# Mutating a minibinder against an Actinomycetes flavin reductase-like protein

The target was a flavin reductase-like domain-containing protein from Actinomycetes: MLDTDTFRKVFGSFPTPVAIVTALGSDGEPAGFTCNAFSAVSAAPPLLLLCAGKGSRTLSAILSSGAFAMNFVAHRGRDTALAFAGKTQRKFDGVPWRGGLAGVPVLTEDAVAYAGCTLVETVEAGDHLLLIGRIEESETFAGAAALYQRGEFGRWEPDRRLAVQH

The starting binder had 79 residues: DEFFDRLYELLMEVVGDADPQFRASVADAVSNGNIDTLRDILEVLLRHFEKSADDDEDSKEYVELLREALEELDERRRQ

Backbone model:
């Protein structure tokens, strides 16, 4: 059986986009966590997937409310994404956001896009649940998307060796 | 190296809210001993835990551990 260190070495070896998943708890409190394990699933209907840990407070908020947002992190939002990976208590302090679908936090300054979702289905997968969400609304913002590899944030930049400078 | 083993365990606990993909990238940085990358991670996490340290005992403990790790990384960077 593959050990945890080997698993992490494999999945840390390549670049990924970065997202912050947000939701509102039944108490009206915002919750969120950093998630790179997500993907587009379907265009019609518009579906995406993400993975959430079984003990996650954000997962509990999603299950109780049926709504969440994927905030696709901009490079300028990289420190917020690292903070939301942590077990910190006041994640939303000093983080600009507005209410979106069902009041779910949308991280307007830290994202290049968001997708406001309703929860469609969950699948138990080991120590996580796979969540399928239907995208109900979205918006794009300016900026370069964040990439993450080997513990470092980068930004995507196309390979243009003949670009003309002005 | 006993320091990097302890740092590995600390960071995996501290970034426990993230999914396995994100956490694997952090773990890889520790395994490779990339001091500059680890320093950047610790500085951001420390700053965010410090927001709660006055009224949360777990945050206070993490702040102390993160500061000690950051000091050790700074010493190793000079060598």

The binder's second helix lay against target Phe11, Asn36 and the Tyr148 to Gly151 stretch, while its third ran past target Leu82 and the Lys87 to Asp93 loop. Its first helix and the following loop reached target Arg8 and Ala85. All structures and mutation effects here were computed, not measured. Each candidate was built on, and compared with, the best design so far, called the template.

## Helix 2 and its neighbors

The first candidate was Ser25Thr + Phe49Tyr. Binder Ser25 had rested on target Tyr148 and hydrogen-bonded to the backbone of Arg150 and Gly151, while Phe49 lay against target Lys87 and Thr88. The pair appeared highly detrimental to predicted binding. No reliable bound arrangement emerged, so either the added methyl or the added hydroxyl could have been responsible.

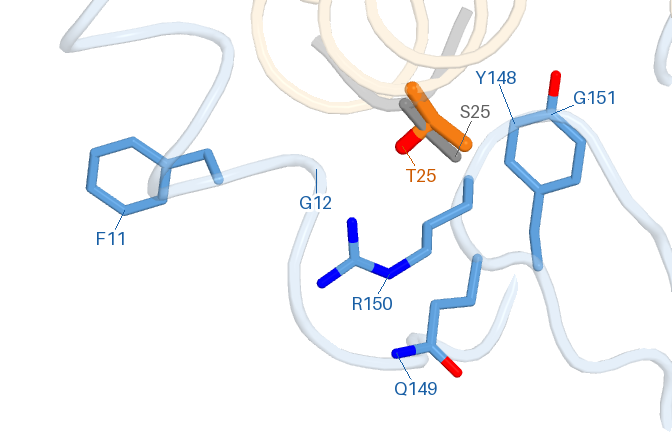
Ser25Thr near target Tyr148, Arg150 and Gly151, with the old side chain gray, the new one orange and target residues blue. These views use one predicted model apiece and draw its polar contacts as dashes; only those that persist from model to model count as bonds in the text.

Phe22Asn + Ala24Met changed two central residues. Binder Phe22 had nestled among target Thr34, Asn36, Leu82, Ala85, Tyr148 and Phe153, and Ala24 touched target Arg8 and Phe11. This variant was one to drop, with far worse predicted binding. It had no convincing placement. Losing a well-surrounded aromatic ring and crowding an alanine site were both plausible causes.

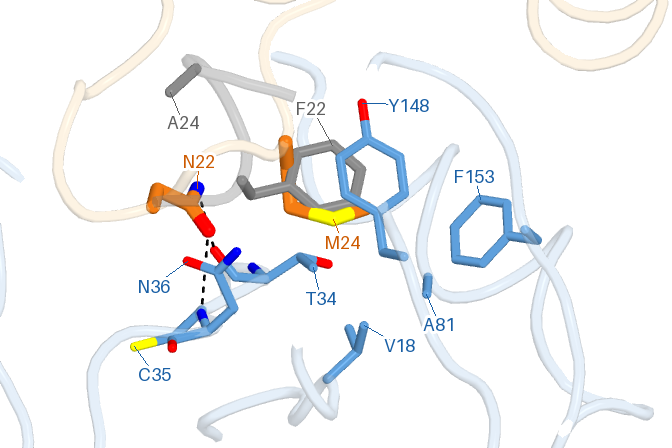
Phe22Asn + Ala24Met, with target Thr34, Asn36, Tyr148 and Phe153.

In Ala29Lys + Phe49Met, the binder's alanine had only grazed target Arg150 and Gly151, and its phenylalanine had covered target Lys87 and Thr88. These mutations yielded a much looser binder in the prediction. The complex was too uncertain to interpret, though a lysine near an arginine and the loss of a flat ring might each have hurt.

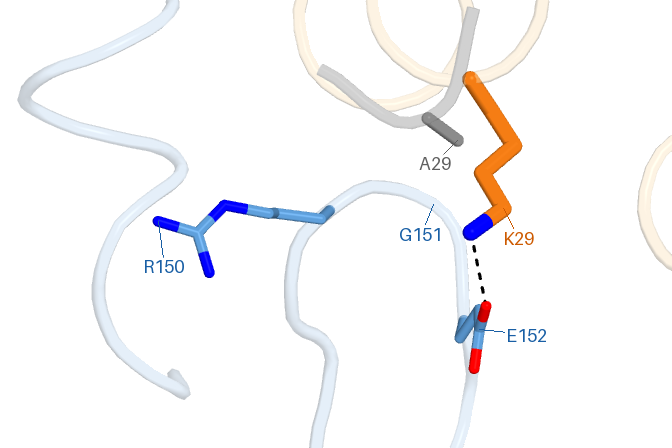
Ala29Lys beside target Arg150, Gly151 and Glu152.

Ser25Ala removed just the hydroxyl that had bonded to the target backbone at Arg150 and Gly151. The short version: likely far worse binding. Again there was no dependable bound structure. Since alanine could hardly have caused crowding, the serine's hydrogen bonds probably helped anchor the helix.

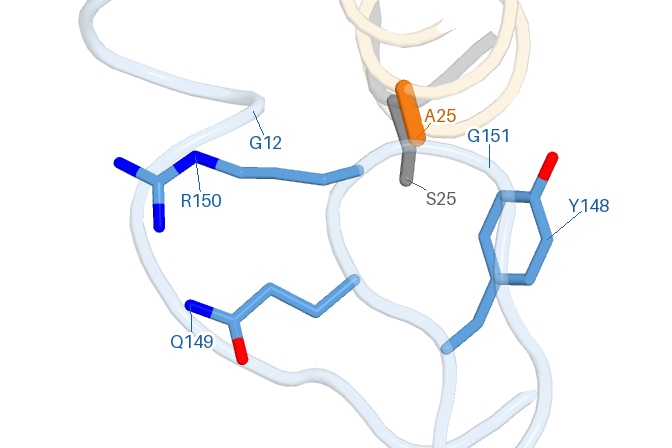
Ser25Ala facing target Tyr148 through Gly151.

## Helix 3 and the two target loops

Ser52Asp altered a binder residue that had simply leaned on target Gln89. The variant was predicted to associate more readily and became the template. Asp52 touched target Thr88 and Gln89 and hydrogen-bonded to the backbone of Gln89 and Arg90. A carboxylate is a good acceptor for backbone NH groups, which probably explained the gain.

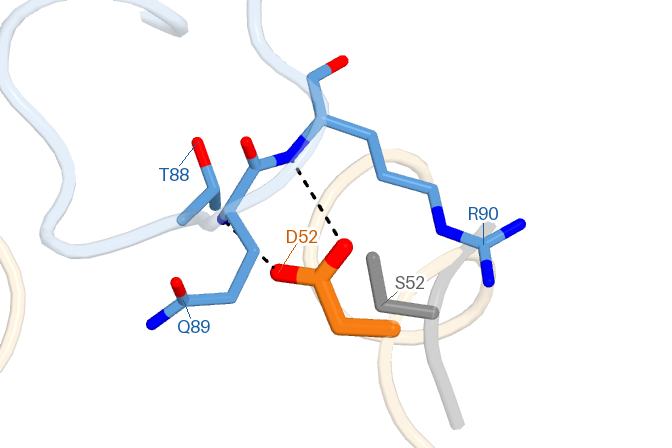
Ser52Asp against target Thr88, Gln89 and Arg90.

Ser25Asn put an amide in place of the hydroxyl bonded to target Arg150 and Gly151. Predicted recognition was poorer than in the template. Asn25 kept those backbone bonds and also touched target Gln149, but binder Gln21 lost contact with target Phe14 and Ala37. The larger group may have nudged the helix out of its seat.

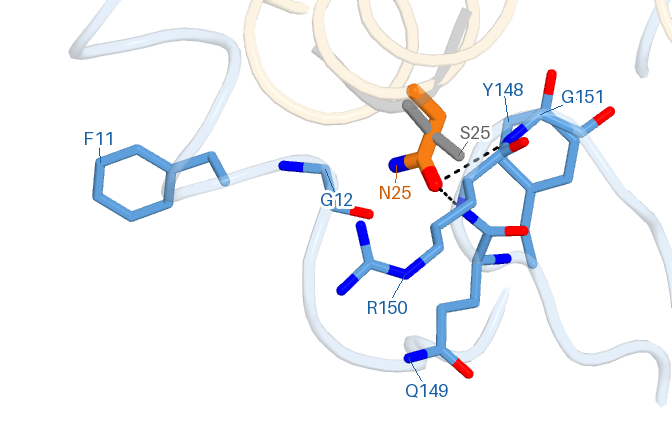
Ser25Asn with target Tyr148, Gln149, Arg150 and Gly151.

His48Gln replaced a binder ring that had rested on target Ala83. It appeared inconsequential for predicted binding and was not retained. Gln48 added hydrogen bonds to target Thr88 and the Arg90 backbone, while binder Ala18 and Gln21 lost theirs to the backbone of target Ala85 and Phe11, respectively. Gains and losses may have cancelled.

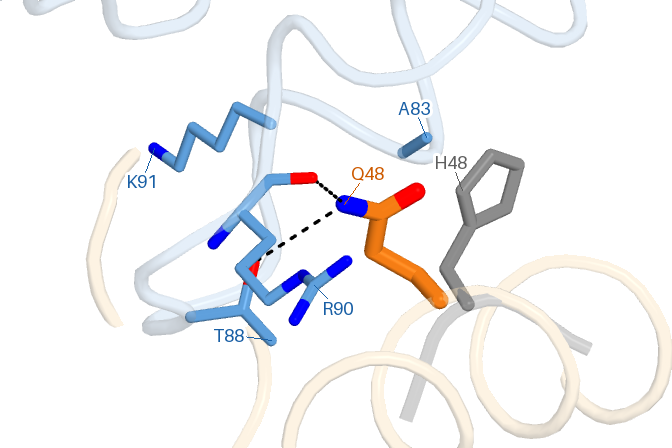
His48Gln among target Ala83, Thr88, Arg90 and Lys91.

Leu45Ile + Asp52Ser changed the binder leucine touching target Leu82 and removed the aspartate bonded to the Gln89 and Arg90 backbone. The prediction said to drop it: far worse binding. No credible complex formed. The starting design had docked with Ser52, which cast suspicion on Ile45, whose branching near the backbone may have disturbed helix packing.

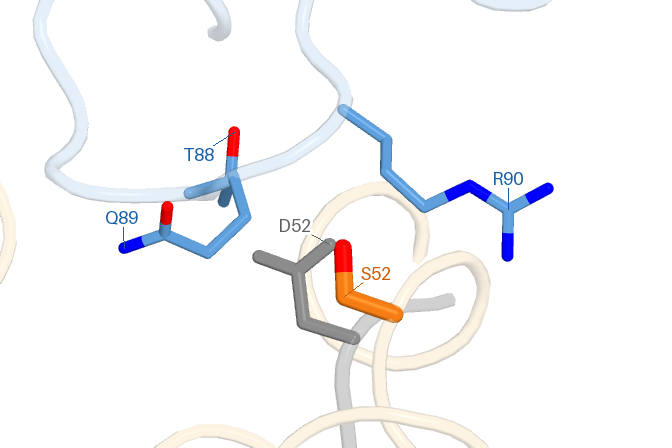
Asp52Ser beside target Thr88, Gln89 and Arg90.

Asp55Glu lengthened the binder side chain that formed a salt bridge with target Arg90. It yielded a predicted binder about equivalent to the template, which stayed in place. Glu55 made the same bridge, suggesting that the flexible arginine could accommodate either length.

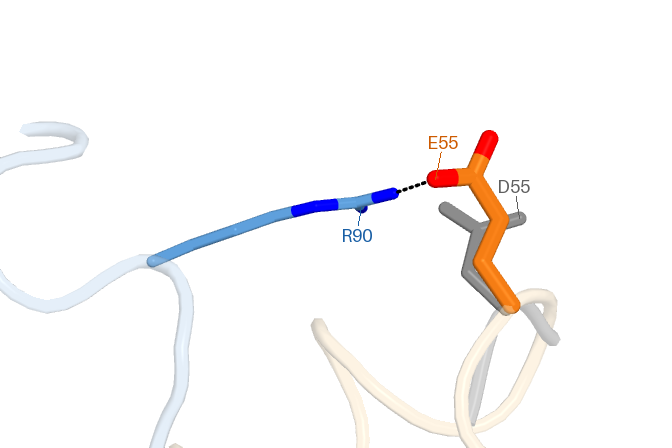
Asp55Glu and target Arg90.

## The faces against target Tyr148 and Phe11

Val26Asn put a polar group where the binder's valine had lain against target Tyr148. In short, much worse binding was expected. Asn26 hydrogen-bonded to that tyrosine, but binder Tyr8 lost its bond to target Asp5, and Met12 left target Arg8. The new bond probably did not repay the cost of stripping water from an amide.

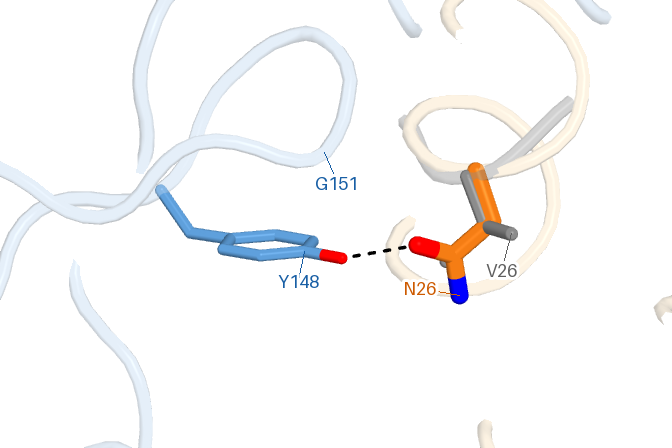
Val26Asn next to target Tyr148 and Gly151.

Ala24Val enlarged the binder residue touching target Arg8 and Phe11. The modelled variant associated far less readily than the template. Val24 reached target Phe7 as well, but binder Tyr8 and Met12 lost their contacts with target Asp5 and Arg8, respectively. The extra bulk may have wedged the surfaces apart.

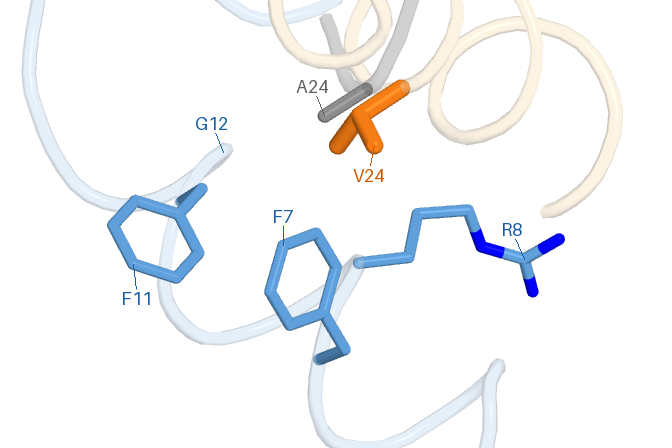
Ala24Val against target Phe7, Arg8, Phe11 and Gly12.

## Around target Ala85 and across the interface

Val15Thr + His48Gln changed binder residues that had touched target Ala85 and Ala83, respectively. Predicted recognition improved, and both mutations entered the template. Thr15 only brushed target Ala85 and Gly86, while Gln48 again bonded to target Thr88 and the Arg90 backbone. Binder Asp17 gained a salt bridge to target Arg57, although Arg47 lost its bridge to target Asp79 and Leu45 left target Leu82. His48Gln alone had made little difference, so the gain apparently needed Thr15, alone or in partnership, perhaps because it let the adjoining loop resettle.

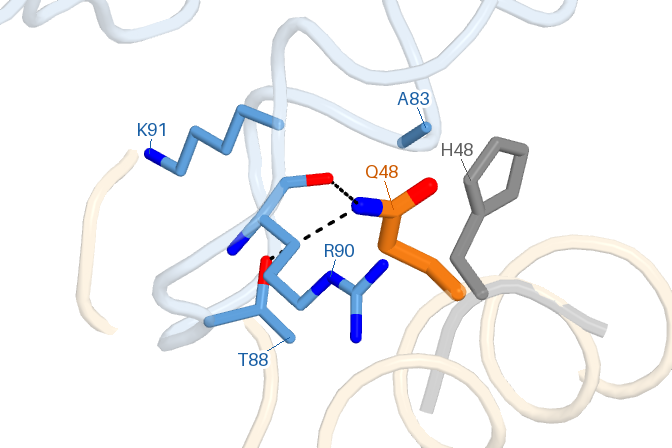
His48Gln with target Ala83, Thr88, Arg90 and Lys91.

Ser25Glu introduced a charge where the binder's serine had met target Tyr148 and the Arg150 and Gly151 backbone. It appeared strongly detrimental to predicted binding. Glu25 touched more of the target, including Gly12 and Gln149, but lost the side-chain bond to Gly151, and binder Val26 came off target Tyr148. The space was probably too tight for a long, charged group.

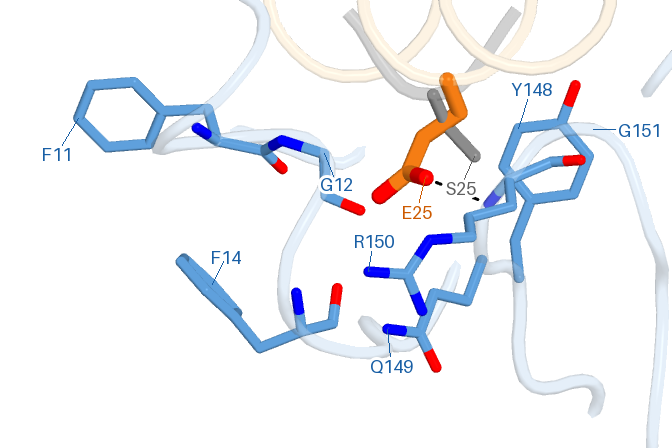
Ser25Glu among target Gly12 and Tyr148 through Gly151.

Next came Ala18Asn + Gln21Ile. Binder Ala18 had touched target Ala85, while Gln21 bonded to the target's Phe11 backbone and sat among Phe14, Thr16, Asn36 and Ala37. This was another to drop, with far weaker computed binding. Asn18 shifted to target Phe33 and Gly53, and Ile21 kept most of the packing without the hydrogen bond. Either the displaced loop or the missing amide could have been to blame.

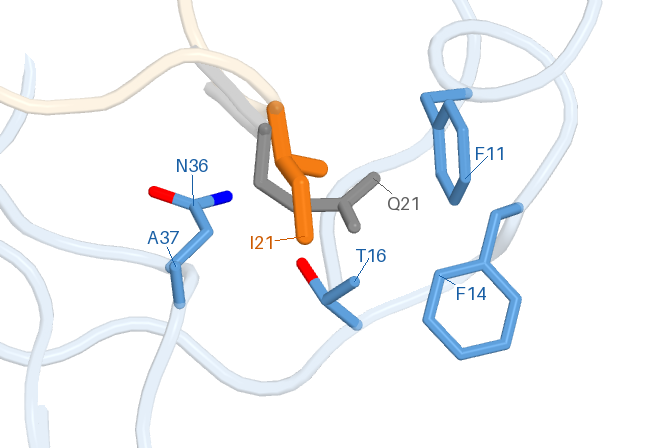
Gln21Ile with target Phe11, Phe14, Thr16, Asn36 and Ala37.

Asn32Ser + Asp52Ser changed a binder asparagine at the fringe of target Arg150 and the aspartate bonded to the Gln89 and Arg90 backbone. The pair yielded a looser binder in the model. Ser32 made no consistent contact, and Ser52 only skimmed the target loop. The lost aspartate bonds were the likelier cause, given the earlier gain from Ser52Asp alone.

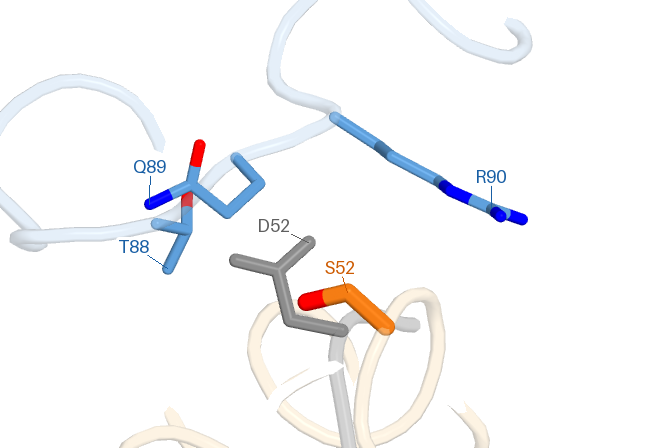
Asp52Ser near target Thr88, Gln89 and Arg90.

In Val26Ile + Lys51Gln, the binder's valine had rested on target Tyr148, and its lysine had hydrogen-bonded with target Arg90 and the Asp93 backbone. The upshot was likely far worse binding. Ile26 made only glancing contacts despite its size. Gln51 bonded to the Arg90 backbone but not to Asp93, and binder Gln48 lost its Arg90 bond. Poorer fit at either position could have accounted for the result.

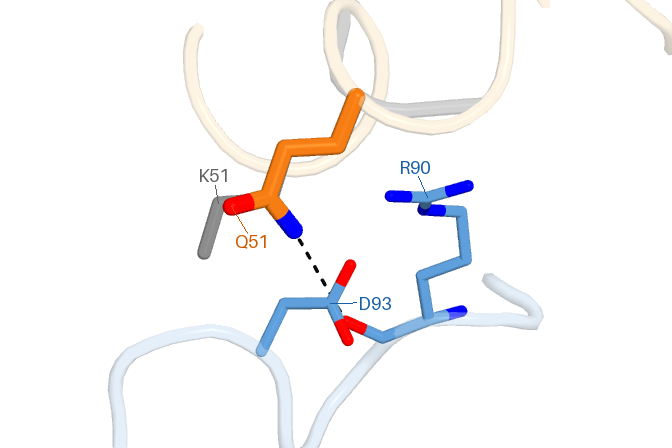
Lys51Gln with target Arg90 and Asp93.

Gln21Met + Asp52Tyr replaced binder side chains that had bonded to the target backbone, Gln21 at Phe11 and Asp52 at Gln89 and Arg90. The variant was predicted to associate much less readily. Met21 touched only target Phe7 and Phe11, with no hydrogen bond, and Tyr52 kept a bond to Arg90 but not Gln89. Both polar anchors were probably compromised, though their shares could not be separated.

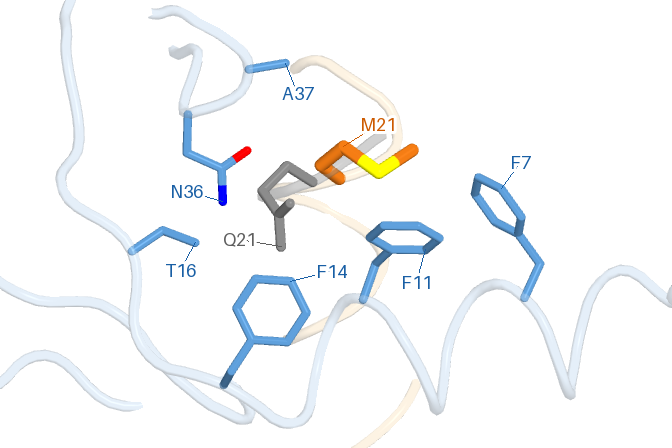
Gln21Met with target Phe7, Phe11, Phe14, Thr16 and Asn36.

## What this target wants from a binder

The best design carried Val15Thr + His48Gln + Ser52Asp. It had a confidently modelled interface and was predicted to bind far better than the start: DEFFDRLYELLMEVTGDADPQFRASVADAVSNGNIDTLRDILEVLLRQFEKDADDDEDSKEYVELLREALEELDERRRQ

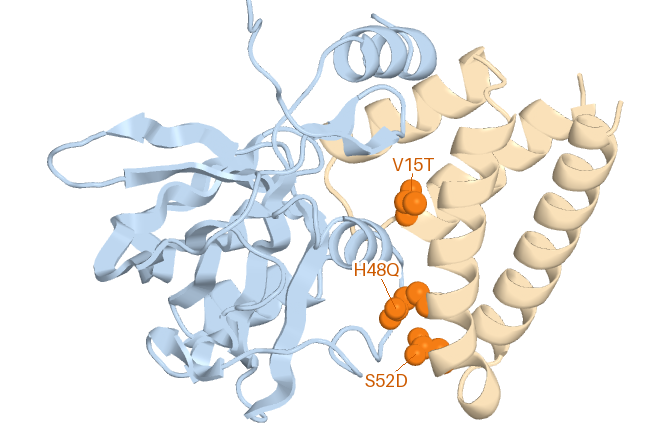
The final complex, with the target pale blue, the binder pale orange and side chains that differ from the start as orange spheres.

The predictions favored a closely fitting second helix. Binder position 25 needed serine, small and able to bond to the target backbone at Arg150 and Gly151; alanine, asparagine and glutamate each did worse alone. Alanine suited position 24 against target Phe11, and valine suited position 26 against target Tyr148. Gln21, Phe22, Leu45, Phe49 and Lys51 on the binder also looked worth keeping, although they were only changed alongside other residues. Binder Asp19, bonded to the target backbone at Asn36 and Ala37, went untested.

Along the target's Thr88 to Arg90 loop, the predictions favored polar side chains that could reach the backbone, especially binder Asp52. Gln48 was part of a gain only when paired with Thr15, and either acid served at position 55. The changes to avoid were extra bulk at binder positions 24 and 25, a polar amide at 26, and probably hydrophobic replacements for Gln21. A new contact or hydrogen bond often failed to improve predicted binding when others were lost with it.